Scientist: The target is hydroxyacylglutathione hydrolase: MEAVVVPLLSDNYGYLLVDKATREAAAIDPVEPKKVLAAAEENNADIKYVLTTHSHWDHAGGNAEFKRLRPSVTIFGGRGDGADAVDQEVWDDDSLDIGSIKVSVLATPCHTPGHVCYYATAGDDRAVFTGDTLFIGGCGNFNQGTPQMMYDALYTKLGRLPDDTRVYVGHEYTVKNLTFARVVEPDNRAVQEKLAWAEEQRQAGQYTVPSTIGEEKAFNPFMRCHETPVHAYCGTADAVTALATVRERKTAWGRVK

The starting nanobody, numbered sequentially, is: QVQLQESGGGLVQAGGSLRLSCTTSGFTFSRYSMSWFRQAPGEEREFVGAINSDGDSTDYADSVKGRFTISRDNAKNTFYLQMNSLKTEDTAVYYCAARLGYNEFLYDSDDHEYWGQGTQVTVSS

Modelled complex:
Amino acid sequence: MEAVVVPLLSDNYGYLLVDKATREAAAIDPVEPKKVLAAAEENNADIKYVLTTHSHWDHAGGNAEFKRLRPSVTIFGGRGDGADAVDQEVWDDDSLDIGSIKVSVLATPCHTPGHVCYYATAGDDRAVFTGDTLFIGGCGNFNQGTPQMMYDALYTKLGRLPDDTRVYVGHEYTVKNLTFARVVEPDNRAVQEKLAWAEEQRQAGQYTVPSTIGEEKAFNPFMRCHETPVHAYCGTADAVTALATVRERKTAWGRVK
Amino acid sequence: QVQLQESGGGLVQAGGSLRLSCTTSGFTFSRYSMSWFRQAPGEEREFVGAINSDGDSTDYADSVKGRFTISRDNAKNTFYLQMNSLKTEDTAVYYCAARLGYNEFLYDSDDHEYWGQGTQVTVSS
Repeated sequence: MEAVVVPLLSDNYGYLLVDKATREAAAIDPVEPKKVLAAAEENNADIKYVLTTHSHWDHAGGNAEFKRLRPSVTIFGGRGDGADAVDQEVWDDDSLDIGSIKVSVLATPCHTPGHVCYYATAGDDRAVFTGDTLFIGGCGNFNQGTPQMMYDALYTKLGRLPDDTRVYVGHEYTVKNLTFARVVEPDNRAVQEKLAWAEEQRQAGQYTVPSTIGEEKAFNPFMRCHETPVHAYCGTADAVTALATVRERKTAWGRVK
Repeated sequence: QVQLQESGGGLVQAGGSLRLSCTTSGFTFSRYSMSWFRQAPGEEREFVGAINSDGDSTDYADSVKGRFTISRDNAKNTFYLQMNSLKTEDTAVYYCAARLGYNEFLYDSDDHEYWGQGTQVTVSS
């Protein structure tokens, strides 16, 4: 299977998930429909579906226009999230096929009440589209949820995926996220190395997507709330409390920086 | 043409109140997250508070929590800062700023696409 990265707005990512054999495809979070359709034409992708991660305008806000431009697509979105122009609601363990690609839905409510991630497999090839639940080196704001909900999304759903699963996130936040990760764990070489690589990528005008689940467990402080250095930073050994503390301190750190 | 215009600044005594307005045009206001920043002479620009485009998520700097309240009126394309219990350290030029869509980093001035020209607030002792 093939994932085409489509930069949208100022720092959003949409994607085309394409079956190599049939060229059937899904568009993930196509907030600028004409740009996504141009990328599909350029890549010989036949878009059958829209996969919406959540209801925020910068992800779902193009769905109505996309349907108008391509009336035959089926637009999916998470149950009860209220994403624009959704034809079919999905939830945990629901599935669909894109040619030979198997897509399984992971319900990850927190950032929005109906947030979902899309887990795609084709043979040994694995990818997950995480919207604003998991970022490279970070996680989404959970003002509409709780630390327990984000813990379940990051550890019980995403963290149980195979370590070689490619992670395609909703925003280009990697340098900012890892700069804070270095504050949490200044001696973590995986953080140091990924940050240096991300800075080089951004200076060259290149993307930082994808990462992998295994990589995120090595440098993402929100995926490391069971690790001693994160406990030391937070002053607690309770993982859910550590997750809440990391989130709160990241926000406070950014305000001062 | 996008325009953000602050108003309501002025001179006030410590303990007093002011209400700032940011009137906007040239973009779909409801799609934008809105922030207030301030800058005192010789200091760096400081985050004051923000409201995300979802209308539900607000954030405030610790130095203003409990004293300042932000709000928005999408029907009037206007963003507000109510400042109560003003202190001399609140003296600054206050700027409104706008960023398209939801954003986790509204406290970072670099994540804003449009800026007003600022309004002076002076708090006398």

Colleague: All structures and effects here come from a model's assessment of the interface, not from measurement.

Scientist: The first trial is G101D/Y102Q/E104Q. Binder G101 grazes target D58, Y102 rests against target H56 and H111, and E104 touches target Y173 and forms salt bridges with R247 and K250. What happens?

Colleague: Predicted affinity is far lower, and the model cannot place the binder reliably. Losing both an aromatic ring and a paired charge may be responsible.

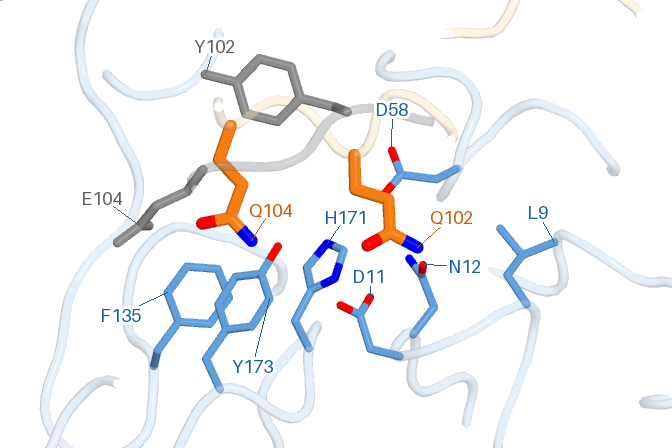
Y102Q/E104Q overlaid on the parent's pose near target D58, H171 and Y173, with old side chains gray, new ones orange and target residues blue. Here and below, any dashes link polar atoms that lie close in one sampled model; the text follows the consensus of the predictions, so the two can differ.

Scientist: What about R31W/D54S/F105M? R31 lies against target W57, D54 brushes target H56 and Q144, and F105 sits against target Y173, K176 and K250.

Colleague: This comes out far behind in the prediction. With no trustworthy pose, contacts cannot show which substitution matters.

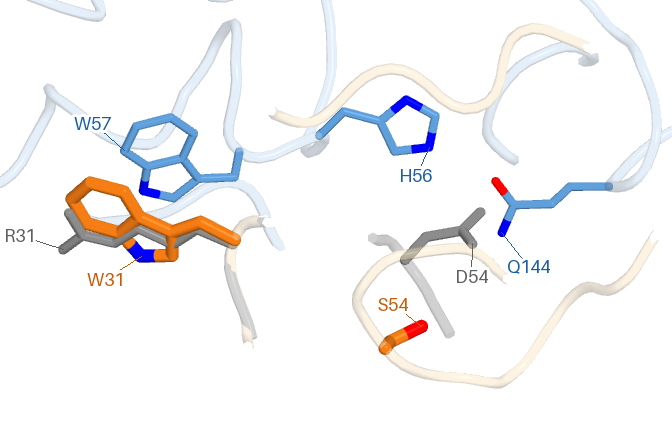
R31W/D54S overlaid on the parent's pose near target H56, W57 and Q144.

Scientist: And R31K/L100E? Both binder residues touch target W57, and L100, in CDR3, also reaches target L9.

Colleague: It is expected to be a stronger binder and becomes the parent. Both new residues touch W57, with K31 adding a backbone hydrogen bond. Binder S53 and S57 gain hydrogen bonds to target W57 and N143, respectively, while Y102 trades target H111 for W57. The extra polar contacts may explain the gain.

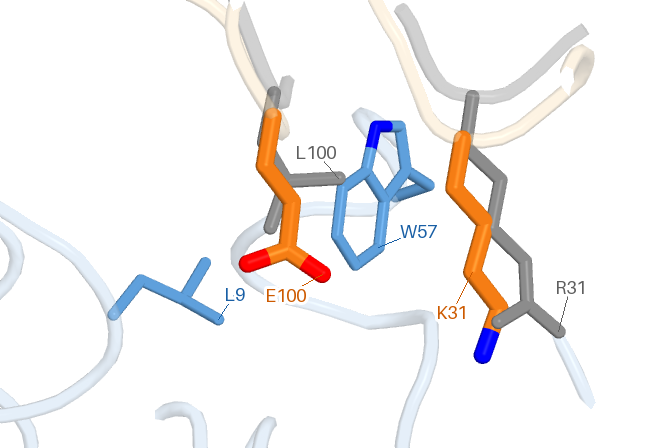
L100E/R31K beside target L9 and W57.

Scientist: How does S53L/F105V fare? S53, in CDR2, has that bond to target W57, and F105 leans on target Y173 and K176.

Colleague: Predicted affinity is much lower, and no dependable pose emerges. Leucine's side chain cannot hydrogen-bond, and valine has less reach than phenylalanine, so either could hurt.

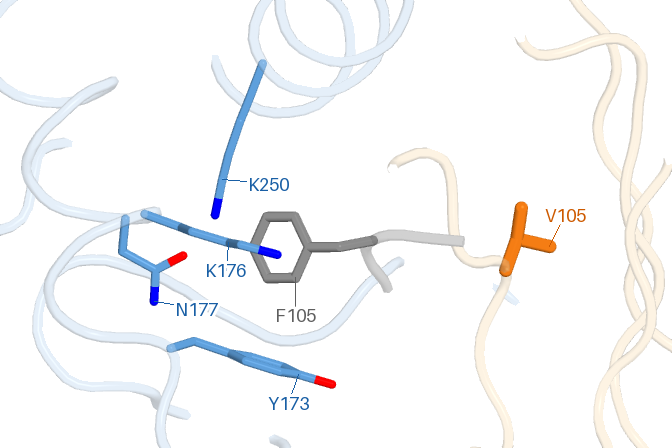
F105V overlaid on the parent's pose near target Y173, K176 and K250.

Scientist: Take K31H/N103S/Y107W. K31 contacts target W57, N103 hydrogen-bonds to target D11 and touches Y173, and Y107 lies along target G254 and R255.

Colleague: That comes out ahead in the prediction, and all three carry forward. H31 touches and hydrogen-bonds to target W57, S103 only skims Y173, and W107 extends its contacts to target K257. Binder R99 gains a hydrogen bond to target S10, Y102 returns to target H111, and S53 loses its bond. The larger ring at 107 may contribute, but its effect is not isolated.

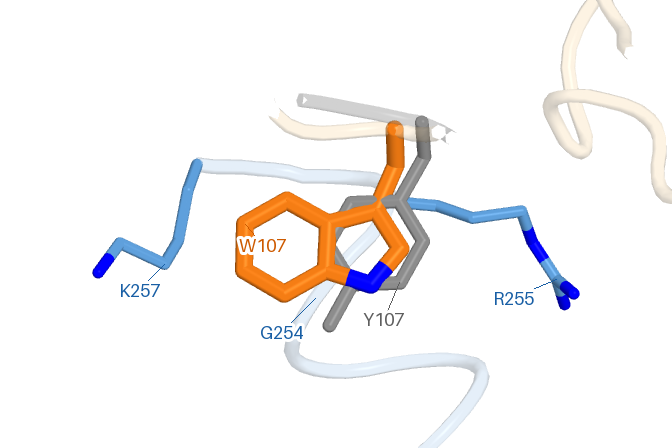
Y107W beside target G254, R255 and K257.

Scientist: What of S57Q/Y102M/S103L? The binder serines lightly touch target N143 and Y173, respectively, while Y102 meets target H56 and H111.

Colleague: It is expected to be a much weaker binder. Q57 hydrogen-bonds to target N141, Q144 and the H111 backbone, and L103 grazes target N141 and N143. M102 shifts to target D132, F135, H171 and Y173, while binder E104 loses its backbone bond to Y173. The new contacts apparently fail to replace the old arrangement.

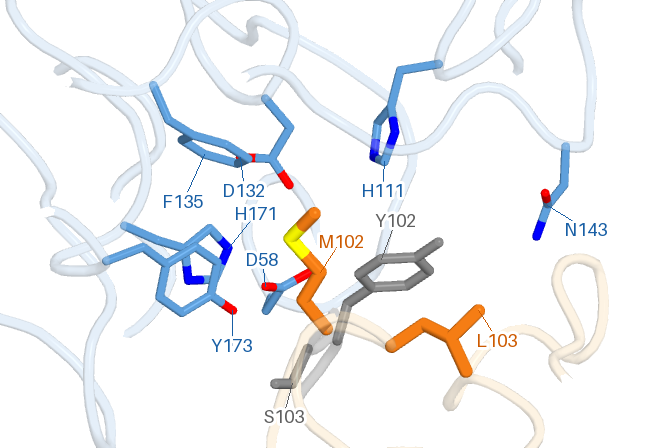
Y102M/S103L near target H111, F135, H171 and Y173.

Scientist: And H31I/D59F/D111N? H31 bonds to target W57, D59 in CDR2 forms a salt bridge with target R255, and binder D111 sits near the similarly charged target D11.

Colleague: Predicted affinity is far lower. I31 still touches W57 but loses the hydrogen bond, F59 scarcely reaches R255, and N111 brushes D11. The lost polar contacts probably outweigh any relief from repulsion.

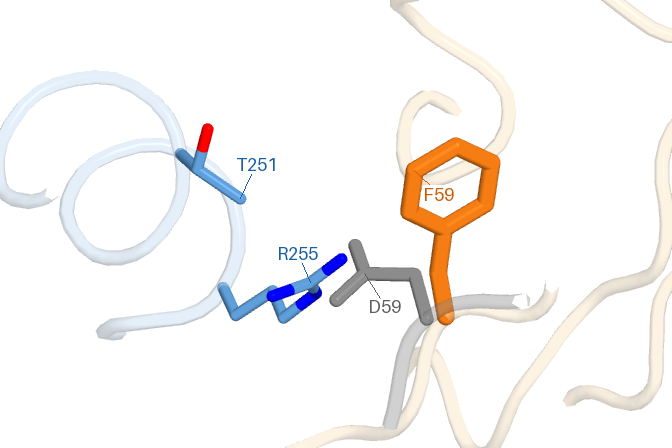
D59F beside target T251 and R255.

Scientist: How about H31D/Y102T, replacing the rings against target W57 and against target H56 and H111?

Colleague: It comes out behind in the prediction. D31 keeps both kinds of contact with W57, while T102 leaves the histidines to touch and hydrogen-bond to target D58. Threonine may be too short to fill tyrosine's place, though the new charge at 31 could also matter.

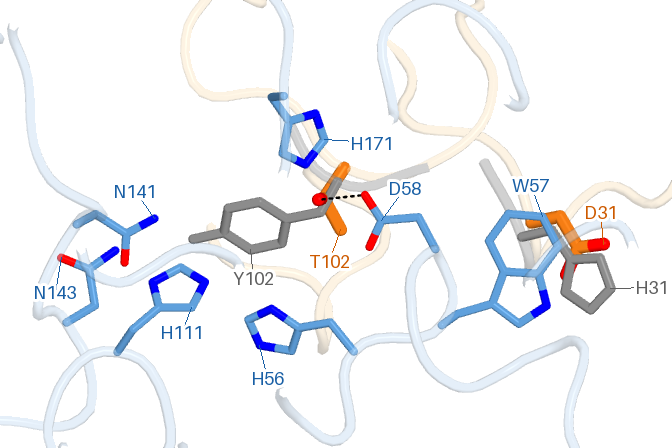
Y102T/H31D near target H56, W57, D58 and H111.

Scientist: Consider R99Y/Y102R/D111I. R99 bonds to target S10 and pairs with D11, Y102 meets the same histidines, and binder D111 lies near target D11.

Colleague: Predicted affinity is about the same, so the parent stays. Y99 touches S10 and hydrogen-bonds to D11. R102 bonds to target H56 and rests against it and D58, while I111 grazes target K176. Long, polar replacements may preserve enough contacts, or opposing effects may cancel.

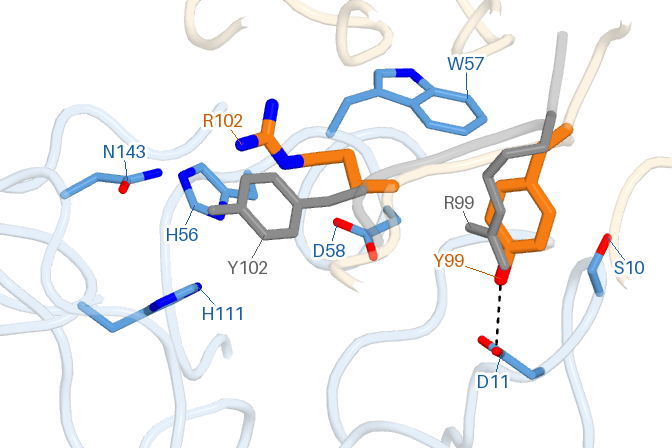
Y102R/R99Y near target S10, D11, H56 and D58.

Scientist: What does D59F/R99N do? These binder residues form salt bridges with target R255 and D11, respectively.

Colleague: The variant falls far behind in the prediction. F59 only brushes target T251, and N99 hardly reaches target S10. Losing both bridges is the likely cost, despite a new one between binder D111 and target K176.

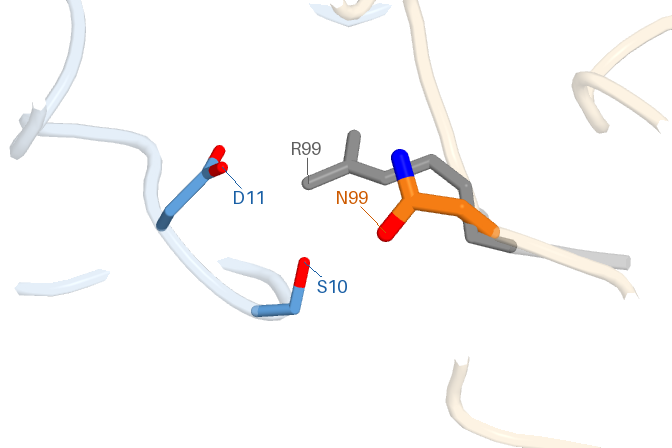
R99N beside target S10 and D11.

Scientist: And D59E/E100I/E104L? D59 pairs with target R255, E100 touches target L9 and W57, and E104 engages target Y173, R247 and K250.

Colleague: A much weaker binder is expected. E59 keeps the salt bridge and I100 keeps the same neighbors. L104 settles against target F135, N141 and Y173 but cannot pair with R247 or K250. That suggests the charge at 104 matters, although the longer acid at 59 may also cost something.

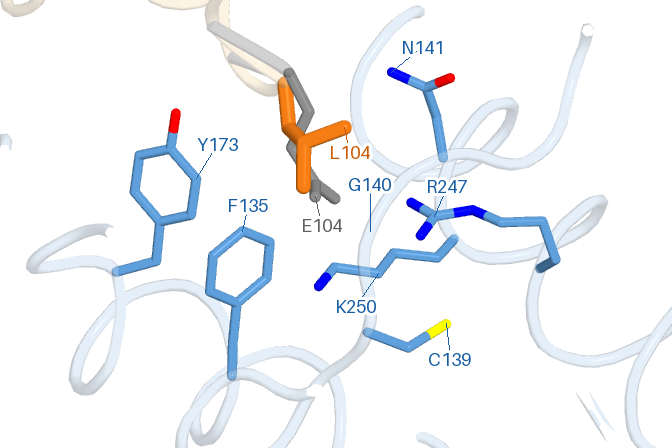
E104L among target F135, N141, Y173, R247 and K250.

Scientist: How does S57A/E100D/S103K compare? S57 skims target N143, E100 rests on target L9 and W57, and S103 grazes target Y173.

Colleague: Predicted affinity is much lower, and the binder's placement is uncertain. A shorter acid at 100 or a long, positive residue at 103 might fit poorly, but there are no reliable contacts to settle it.

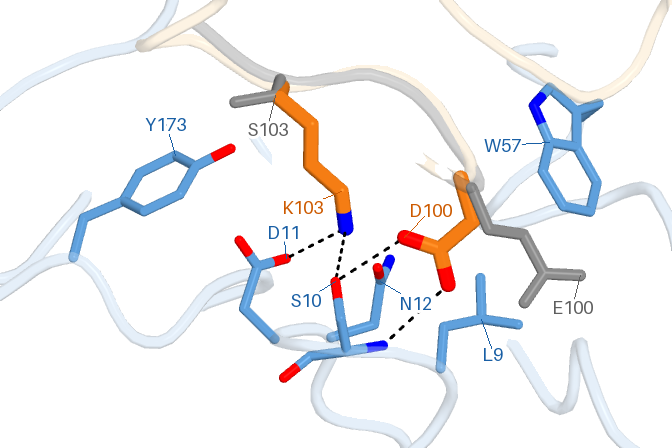
E100D/S103K overlaid on the parent's pose near target L9, W57 and Y173.

Scientist: What about F105Y/W107Y? In CDR3, F105 lies against target Y173 and K176, and W107 against target G254, R255 and K257.

Colleague: Predicted affinity is higher, making this the parent. Y105 keeps those neighbors, touches target K250, and hydrogen-bonds to K250 and N177, including the N177 backbone. The restored Y107 contacts target T251, G254 and R255, and binder D110 gains a salt bridge with target K176. Adding a hydroxyl while keeping the ring plausibly suits this polar, helical patch, though the two substitutions are not separated.

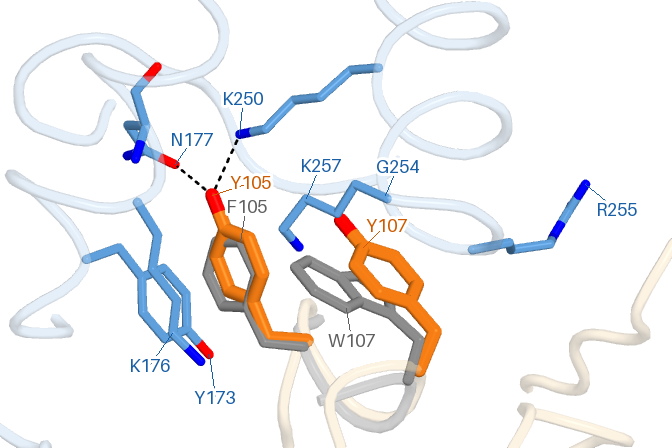
F105Y/W107Y near target Y173, N177, K250 and R255.

Scientist: And H31A/D59E? H31 touches and bonds to target W57, while D59 touches and pairs with target R255.

Colleague: It comes out far behind in the prediction. A31 touches W57 without the hydrogen bond. E59 keeps its contacts, but binder framework residues F47 and Y60 lose theirs with R255, and E104 loses its bridge to target K250. The missing bond at 31, a shift caused by the longer acid, or both could be responsible.

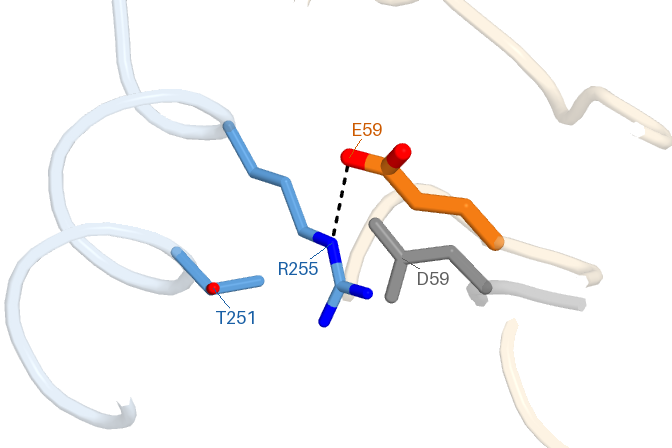
D59E beside target T251 and R255.

Scientist: Which design ranks highest overall?

Colleague: The one carrying R31H/L100E/N103S/F105Y relative to the start. Its modelled interface is confident and its predicted affinity far higher: QVQLQESGGGLVQAGGSLRLSCTTSGFTFSHYSMSWFRQAPGEEREFVGAINSDGDSTDYADSVKGRFTISRDNAKNTFYLQMNSLKTEDTAVYYCAAREGYSEYLYDSDDHEYWGQGTQVTVSS

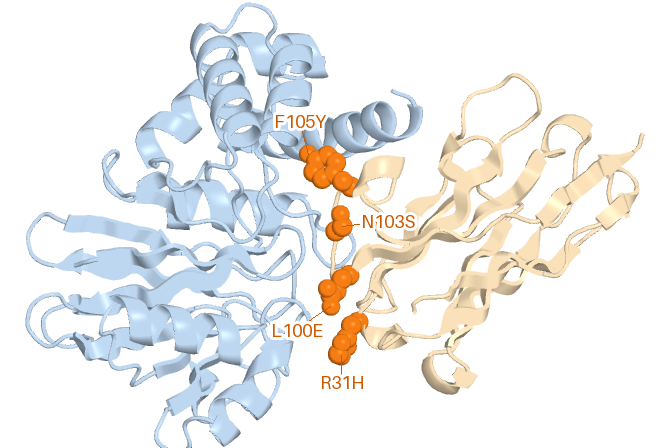
The final complex, with the target pale blue, the binder pale orange and side chains that differ from the start as orange spheres.

Scientist: So what does this target want from a binder?

Colleague: The predictions favor matched charges: binder D59 and D62 against target R255, E104 against target R247 and K250, and D108 and D110 against target K176. Position 99 seems to need a long side chain that bonds to target D11, as arginine or tyrosine does.

They also favor polar rings: H31 at target W57, Y102 at target H56 and H111, Y105 among target Y173, N177 and K250, and Y107 along target G254 and R255. Arginine may be tolerated at 102, and glutamate fits at 100, beside target L9 and W57.

Variants with hydrophobic replacements for the acids at 59 or 104, smaller residues at 102 or 105, or even glutamate at 59 all have lower predicted affinity. Because the substitutions come in groups, each single-position preference remains an inference.